The starting design was a 94-residue minibinder set against a CoA-binding protein from Bacteroidota.

Target sequence: MRTPSGETIVVLGASSKPFRYSYAAVKELAGNGYHVVAIGSTSGMIGDVEIFGSMSPDTKAHTATVYLSPGHQDMYERWLTGGNVKRIIFNPGTENIPLRKKLEEAGVEVIWGCTLVMLSTGGF

Starting binder: DDDDYYGFEDEEEAARELREDLAGVRERLRGRRTEAELEALIEAAKRKKAEVLAEYRRNRASDPLIRFLDATYSALIFNLKQRLRRARRERRRR

In silico complex, binder last:
Amino acid sequence: MRTPSGETIVVLGASSKPFRYSYAAVKELAGNGYHVVAIGSTSGMIGDVEIFGSMSPDTKAHTATVYLSPGHQDMYERWLTGGNVKRIIFNPGTENIPLRKKLEEAGVEVIWGCTLVMLSTGGF
Amino acid sequence: DDDDYYGFEDEEEAARELREDLAGVRERLRGRRTEAELEALIEAAKRKKAEVLAEYRRNRASDPLIRFLDATYSALIFNLKQRLRRARRERRRR
């Protein structure tokens, strides 16, 4: 099912290094008309999108896309399971089975996928 | 530093190659595609996956990079198949 234009997408693990997949994801999402909230450990810019070191607990989004190893995901668990997002995409290498179980119990759709692929094929 | 596990030098070339492959797929999907064209794209993606994995294994790429490439090109094939399924459903509705 295609995500409507204008929806808010949170990118967890955003990087300002141009060769990173999260950098490309932010660029592609913004170019497709989504409102991107980029969260990462290193500050910087991706086009017009600023990377923030932390996320407001009041943030709401349609989708979160994860570019963090499983060990770095724990700090987002409360937000992800708190009714703030409808869907989460775990990009290759970020899969977290214990967290997936909690997300599904909280009613969040979980995808083991690749955001760049989904965007390129029309399946985002 | 702690921003990901994608920090190996050979991952940069793999990322560039993937982005090129995805750009090609996006161009080939521009506009309306026949089921036969979608089937051809799926087969091309399968061949590309096999070629990329063989190349990186031959070059002794790390296990995490191999698993990443495998999962990424598998996602491409899966999403192209989903597009074909949608096209087939639309044909049957007519």

The binder's first and third helices lay against the target's helical stretch from Leu116 to Thr121 and reached across to target Tyr21 and Pro92. Its acidic N-terminal loop ran past target Arg20. Nothing was tested at the bench: all structures and effects on binding came from a model. Each round made one mutation in the parent, the best design up to that point.

## Round 1: Leu76

Carrying arginine in place of Leu76, the binder was predicted to interact far more weakly than the parent. This third-helix leucine had rested against target Val117, and the variant could not be placed reliably. A charged group was probably hard to accommodate against that nonpolar side chain.

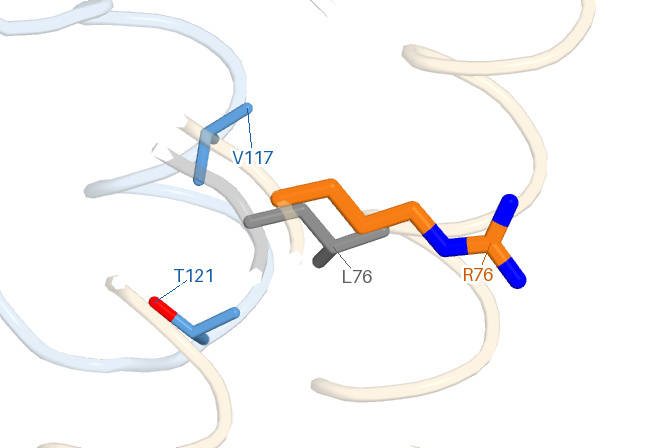
Arginine (orange) in place of Leu76 (gray), overlaid on the parent's pose, with target Val117 and Thr121 (blue). Dashes in these pictures mark polar contacts in a single prediction; the text follows the consensus of the predictions, so the two can differ.

## Round 2: Ala75

Once asparagine was put in place of Ala75, the predicted interaction was strengthened. The third-helix alanine had only grazed target Cys114 and Val117. Asparagine settled against target Gly113 and Cys114 and hydrogen-bonded to the Cys114 backbone, suggesting that it supplied a polar partner that a methyl group could not. This variant became the parent.

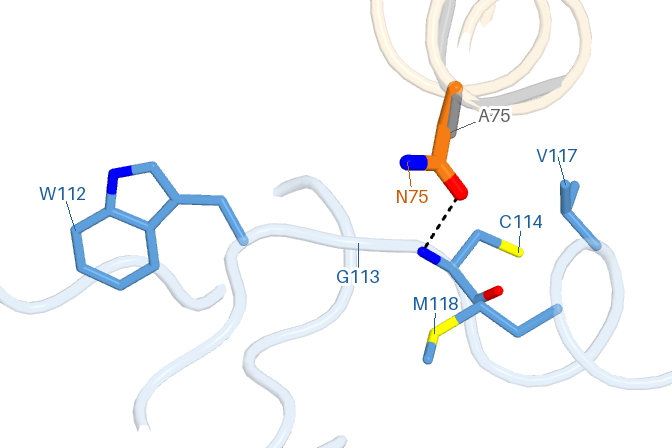
Asparagine in place of Ala75, with target Gly113, Cys114 and Val117.

## Round 3: Glu12

With glutamine in place of Glu12, predicted affinity fell sharply. The glutamate, early in the first helix, had leaned on target Phe19. Glutamine kept no lasting contact, and the binder adopted a different pose. The two residues are similar in size, so the charge may have mattered, although the contacts did not show how.

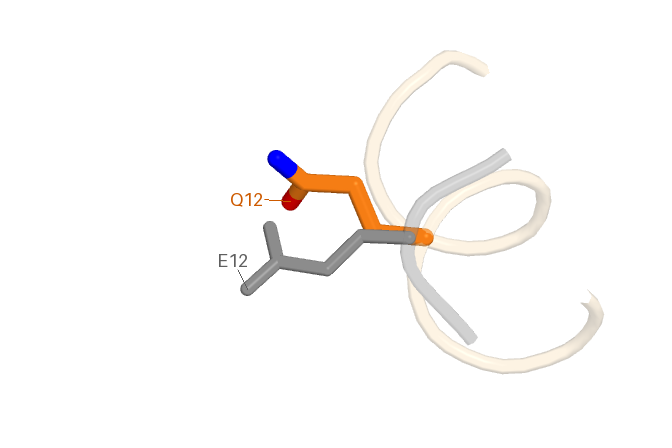
Glutamine in place of Glu12, with the parent overlaid on the new pose and no target residue close enough to draw.

## Round 4: Val25

Given arginine in place of Val25, the model expected greatly diminished binding. The first-helix valine had only brushed target Ser120 and Thr121, yet the variant found no dependable pose. Such light contacts did not explain so large a loss.

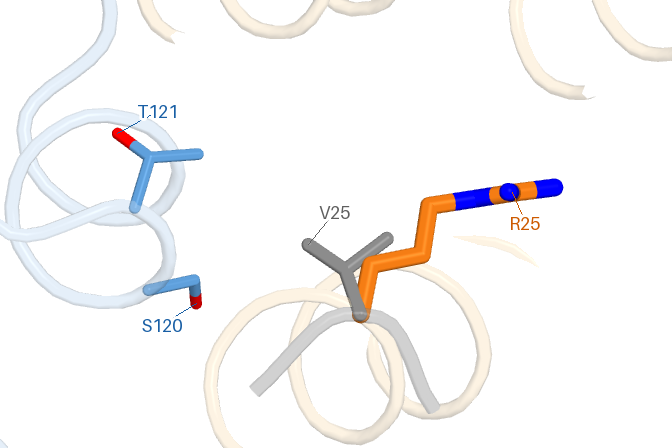
Arginine in place of Val25, overlaid on the parent's pose, with target Ser120 and Thr121.

## Round 5: Arg19

Carrying lysine in place of Arg19, the binder roughly matched the parent in predicted binding. From the first helix, arginine had skimmed target Pro18, Phe19, Arg20 and Ala24. Lysine hydrogen-bonded to the Pro18 backbone, but the new bond brought no evident advantage, and arginine stayed.

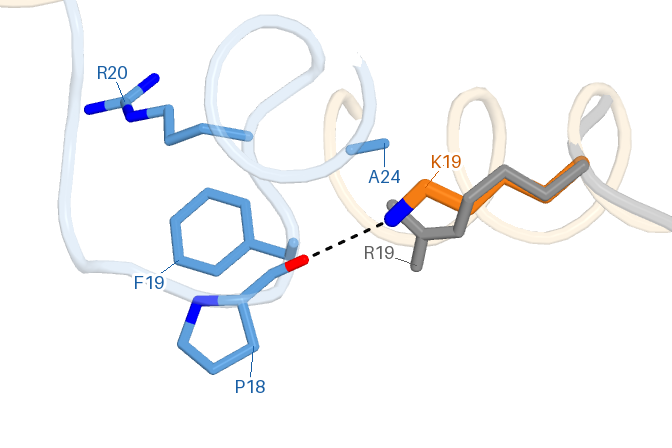
Lysine in place of Arg19, with target Pro18, Phe19, Arg20 and Ala24.

## Round 6: Arg86

Once glutamine stood in place of Arg86, the modelled interaction was essentially preserved. Neither side chain, late in the third helix, made lasting contact with the target, which probably explained the indifference. The parent was kept.

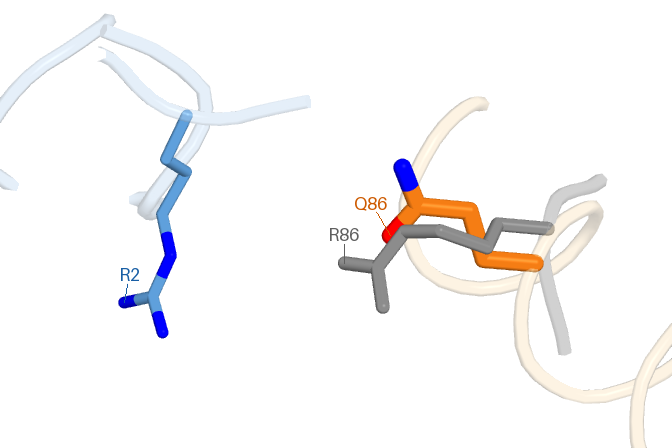
Glutamine in place of Arg86, with target Arg2.

## Round 7: Asn75

With aspartate in place of Asn75, predicted affinity held about steady. Aspartate retained the contact with target Gly113 and the hydrogen bond to the Cys114 backbone, though it no longer nestled against Cys114. Elsewhere, binder Asp1 gained a salt bridge to target Arg20. A short hydrogen-bond acceptor seemed to suffice, charged or not, and asparagine remained.

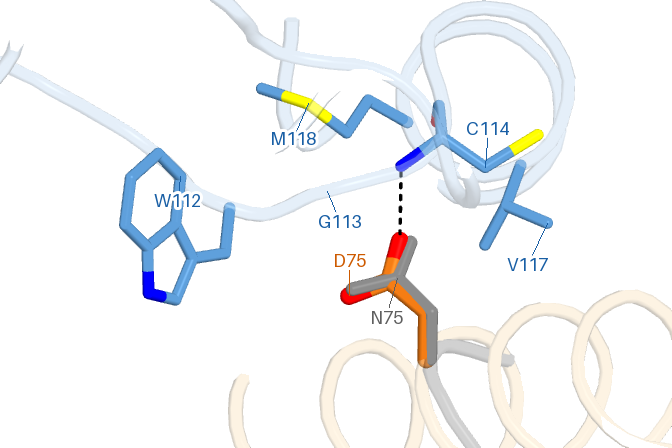
Aspartate in place of Asn75, with target Gly113 and Cys114.

## Round 8: Leu29

Given tryptophan in place of Leu29, the model expected much poorer binding. Both first-helix residues lay against target Thr121, and binder Tyr6 even gained contact with target Thr94. The contacts left the loss unexplained, though the bulky ring may have fitted poorly between the binder's helices.

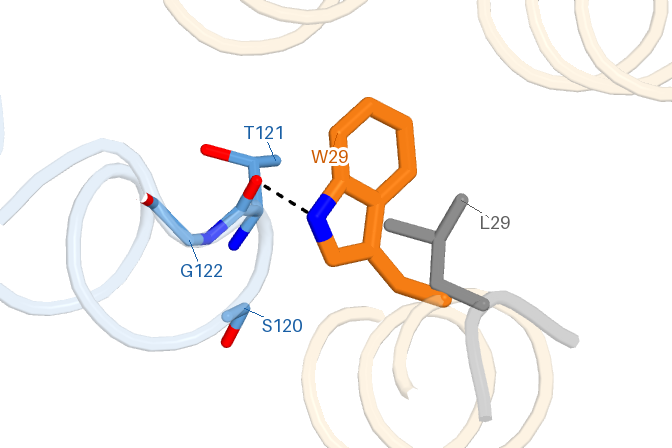
Tryptophan in place of Leu29, with target Ser120, Thr121 and Gly122.

## Round 9: Arg83

Carrying methionine in place of Arg83, the binder formed a weaker predicted interaction than the parent. The third-helix arginine had hydrogen-bonded to the backbone of target Thr121. Methionine could only lean on that residue, and binder Leu29 lost its own contact there. Backbone carbonyls are often exposed at the end of a helix, so a donor probably suited this spot better.

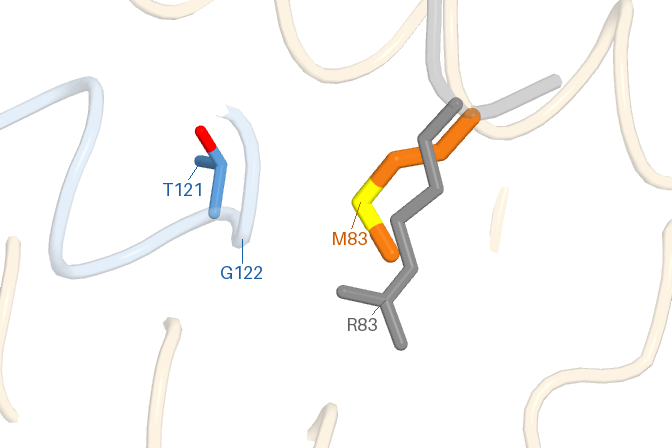
Methionine in place of Arg83, with target Thr121 and Gly122.

## Round 10: Val25

Once alanine was put in place of Val25, the predicted interaction was severely undermined. Valine's light touch on target Ser120 and Thr121 disappeared. Since a smaller residue and a larger one both fared badly, valine may have filled a closely fitted space that supported the binder's own fold.

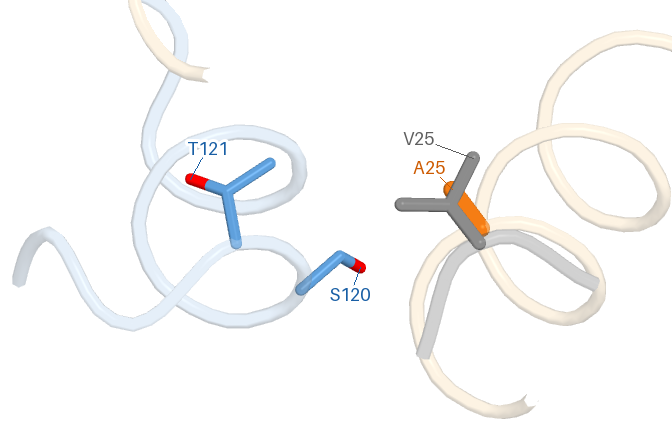
Alanine in place of Val25, with target Ser120 and Thr121.

## Round 11: Val25

With glutamate in place of Val25, predicted affinity dropped steeply. The model offered no trustworthy arrangement to replace the one that held valine beside target Ser120 and Thr121. Either charge had now been rejected, as had a small side chain, consistent with a need for a nonpolar residue of about valine's size.

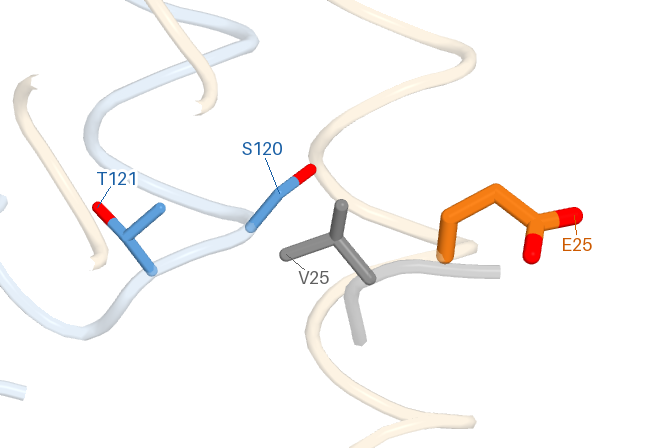
Glutamate in place of Val25, overlaid on the parent's pose, with target Ser120 and Thr121.

## Round 12: Leu22

Given isoleucine in place of Leu22, the model expected far weaker binding. The first-helix leucine had fitted against target Leu116, Val117 and Ser120. Isoleucine missed Ser120, and binder Arg26 lost its hydrogen bond to that serine. New contacts from binder Tyr6 to target Thr94, and from binder Arg19 to target Phe19 and Tyr21, did not compensate. Because these residues are isomers, shape was the likely issue.

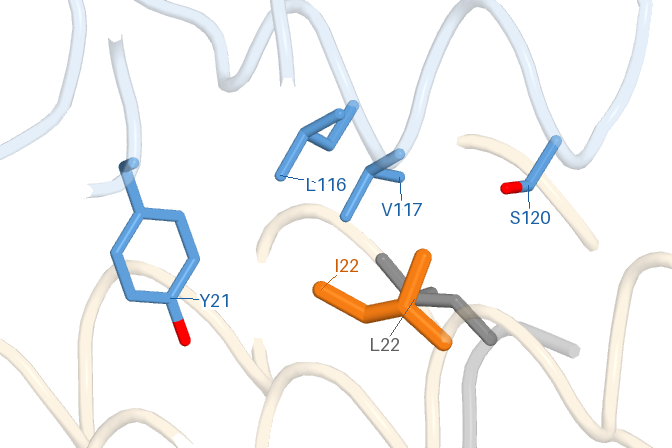
Isoleucine in place of Leu22, with target Leu116, Val117 and Ser120.

## Round 13: Glu11

Carrying asparagine in place of Glu11, the binder was predicted to interact more strongly than the parent. The glutamate, in the loop just before the first helix, had formed a salt bridge with target Arg20, whereas asparagine made no lasting contact. However, binder Asp10 took over the pairing with Arg20, and binder Asp4 gained a backbone hydrogen bond to target His72. The benefit therefore seemed indirect, perhaps from a better-seated loop. This variant became the parent.

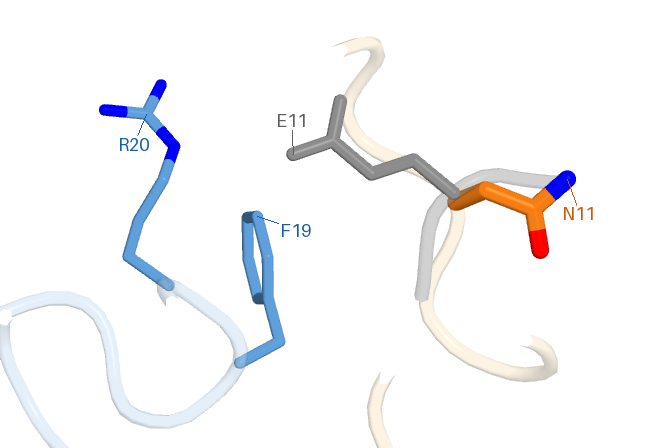
Asparagine in place of Glu11, with target Phe19 and Arg20.

## Round 14: Tyr5

Once serine stood in place of Tyr5, the predicted interaction remained much as in the parent. The loop tyrosine had rested on target Leu68; serine instead hydrogen-bonded to target Ser22 and the Gly13 backbone. Binder Asp3 reached target Ser15, and binder Asp4 switched from target His72 to Ser41. Binder Asp10 and Thr72 let go of target Arg20 and Cys114, respectively. Gains and losses apparently cancelled, and tyrosine stayed.

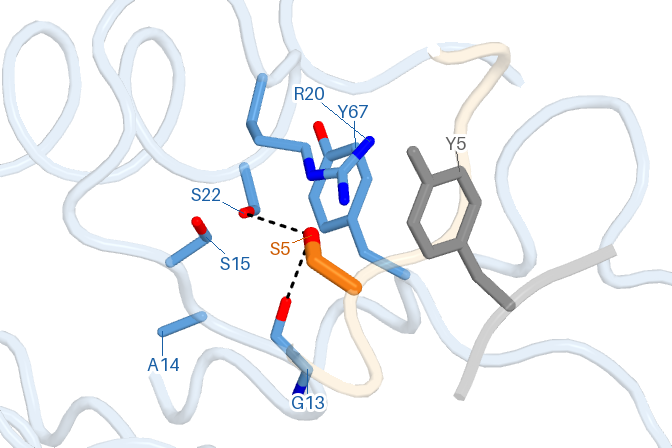
Serine in place of Tyr5, with the parent overlaid on the new pose, near target Gly13, Ser15 and Ser22.

## Round 15: Leu22

With phenylalanine in place of Leu22, predicted affinity fell a long way. The ring still met target Leu116 and Val117 but, like isoleucine, missed Ser120. Binder Thr72 lost contact with target Cys114, and binder Asp4 lost its bond to target His72. Again, hydrophobicity seemed insufficient without leucine's shape.

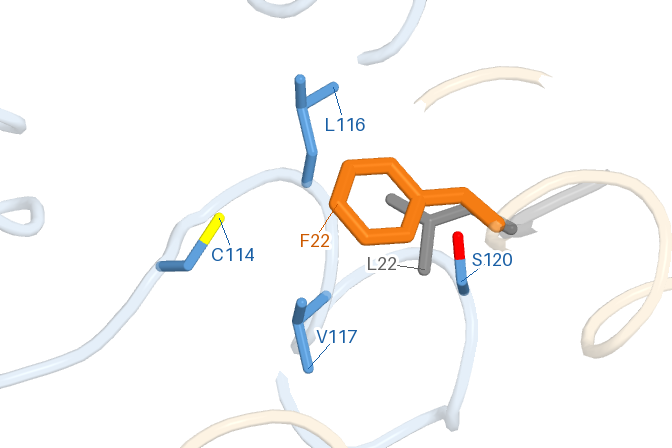
Phenylalanine in place of Leu22, with target Leu116, Val117 and Ser120.

## Round 16: Leu22

Given tyrosine in place of Leu22, the model expected greatly reduced binding. No credible pose emerged, so its contacts could not be compared with leucine's fit against target Leu116, Val117 and Ser120. A rigid ring ending in a hydroxyl was presumably another mismatch for this closely shaped site.

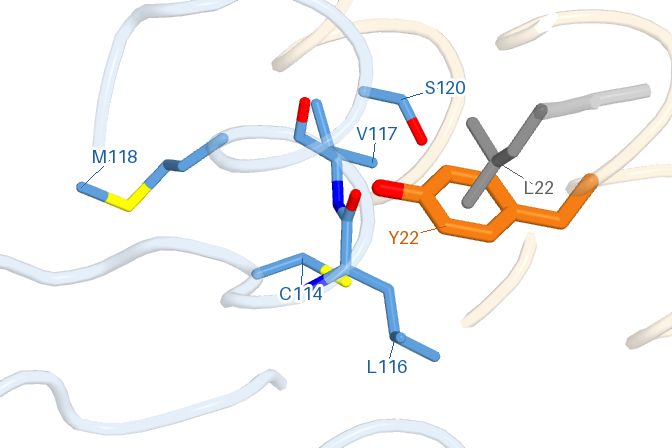
Tyrosine in place of Leu22, overlaid on the parent's pose, with target Leu116, Val117 and Ser120.

## Round 17: Asp3

Carrying asparagine in place of Asp3, the binder was about level with the parent in predicted binding. This loop position lost its backbone hydrogen bond to target His72. Binder Asp4 exchanged its own backbone bond to His72 for a side-chain one, and binder Tyr5 met target Tyr67. The loop appeared to absorb the mutation, which was not carried forward.

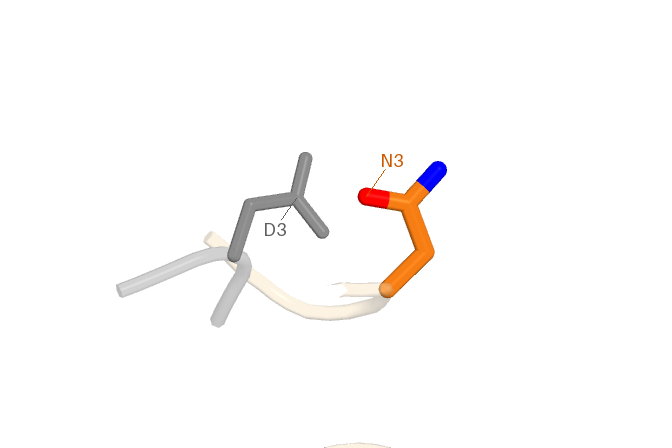
Asparagine in place of Asp3, with the parent overlaid on the new pose and no target residue close enough to draw.

## Round 18: Arg26

Once lysine was put in place of Arg26, the modelled interaction was largely preserved. Lysine maintained the salt bridge from the first helix to target Glu28, but rested against target Ser120 without arginine's hydrogen bond. Binder Asp4 also lost its backbone bond to target His72. The shared positive charge may have been what counted, and arginine was retained.

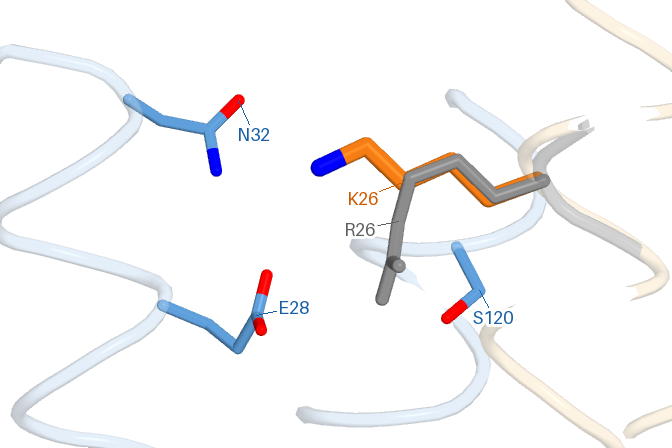
Lysine in place of Arg26, with target Glu28 and Ser120.

## Round 19: Tyr5

With glutamine in place of Tyr5, predicted affinity held roughly steady. Glutamine kept the contact with target Leu68, added Ser41 and His72, and formed a backbone-to-backbone hydrogen bond with target Ser69. Binder Tyr6, Phe8 and Glu9 met target Thr94, Gly93 and Tyr21, respectively, while binder Asp4 lost its backbone bond to His72. The extra contacts yielded no clear gain, and the parent stood.

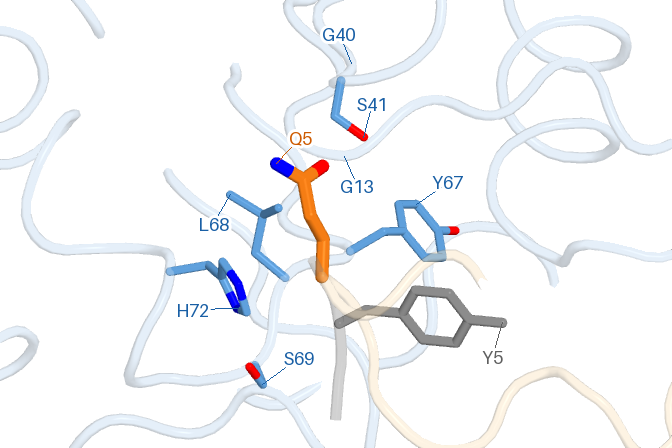
Glutamine in place of Tyr5, with target Ser41, Leu68, Ser69 and His72.

## The resulting design

The best design came from round 13 and carried asparagine in place of both Ala75 and Glu11. It was predicted to bind better than the starting design, and the model was confident in its interface.

Final binder: DDDDYYGFEDNEEAARELREDLAGVRERLRGRRTEAELEALIEAAKRKKAEVLAEYRRNRASDPLIRFLDATYSNLIFNLKQRLRRARRERRRR

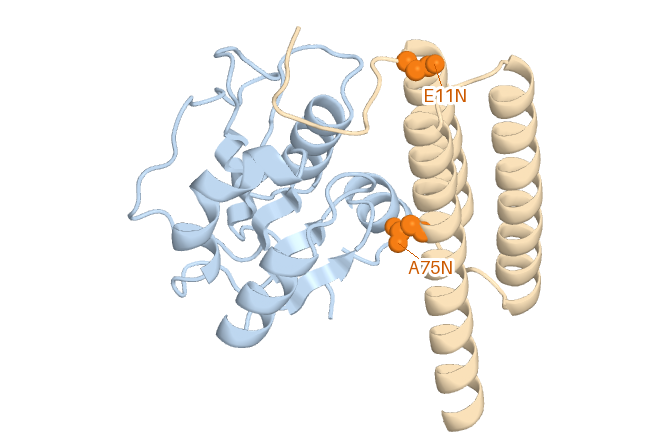
The final complex, with the target pale blue, the binder pale orange, and binder Asn11 and Asn75 as orange spheres.

## What the target wants

The predictions favored closely fitted nonpolar side chains against the target's Leu116 to Thr121 stretch: leucine at binder positions 22, 29 and 76, and valine at 25. Every replacement tried at these positions was costly, whether it brought charge, added bulk, removed bulk or merely moved a branch. Binder Ala15, Leu18, Phe68 and Ala71 covered target Tyr21 and Pro92, and binder Asn79 and Leu80 met target Thr121, but none of these was varied.

Around this core, the model favored asparagine or aspartate at binder position 75 for the target's Cys114 backbone, a donor such as arginine at 83 for its Thr121 backbone, and arginine or lysine at 26 for its Glu28. Glutamate at binder position 12 was best left alone, since even glutamine changed the pose.

In the binder's loop, the predictions favored asparagine over glutamate at 11, with neighboring acidic residues still pairing with target Arg20. Binder positions 3, 5, 19 and 86 tolerated the mutations tried, and added contacts there did not by themselves improve predicted binding.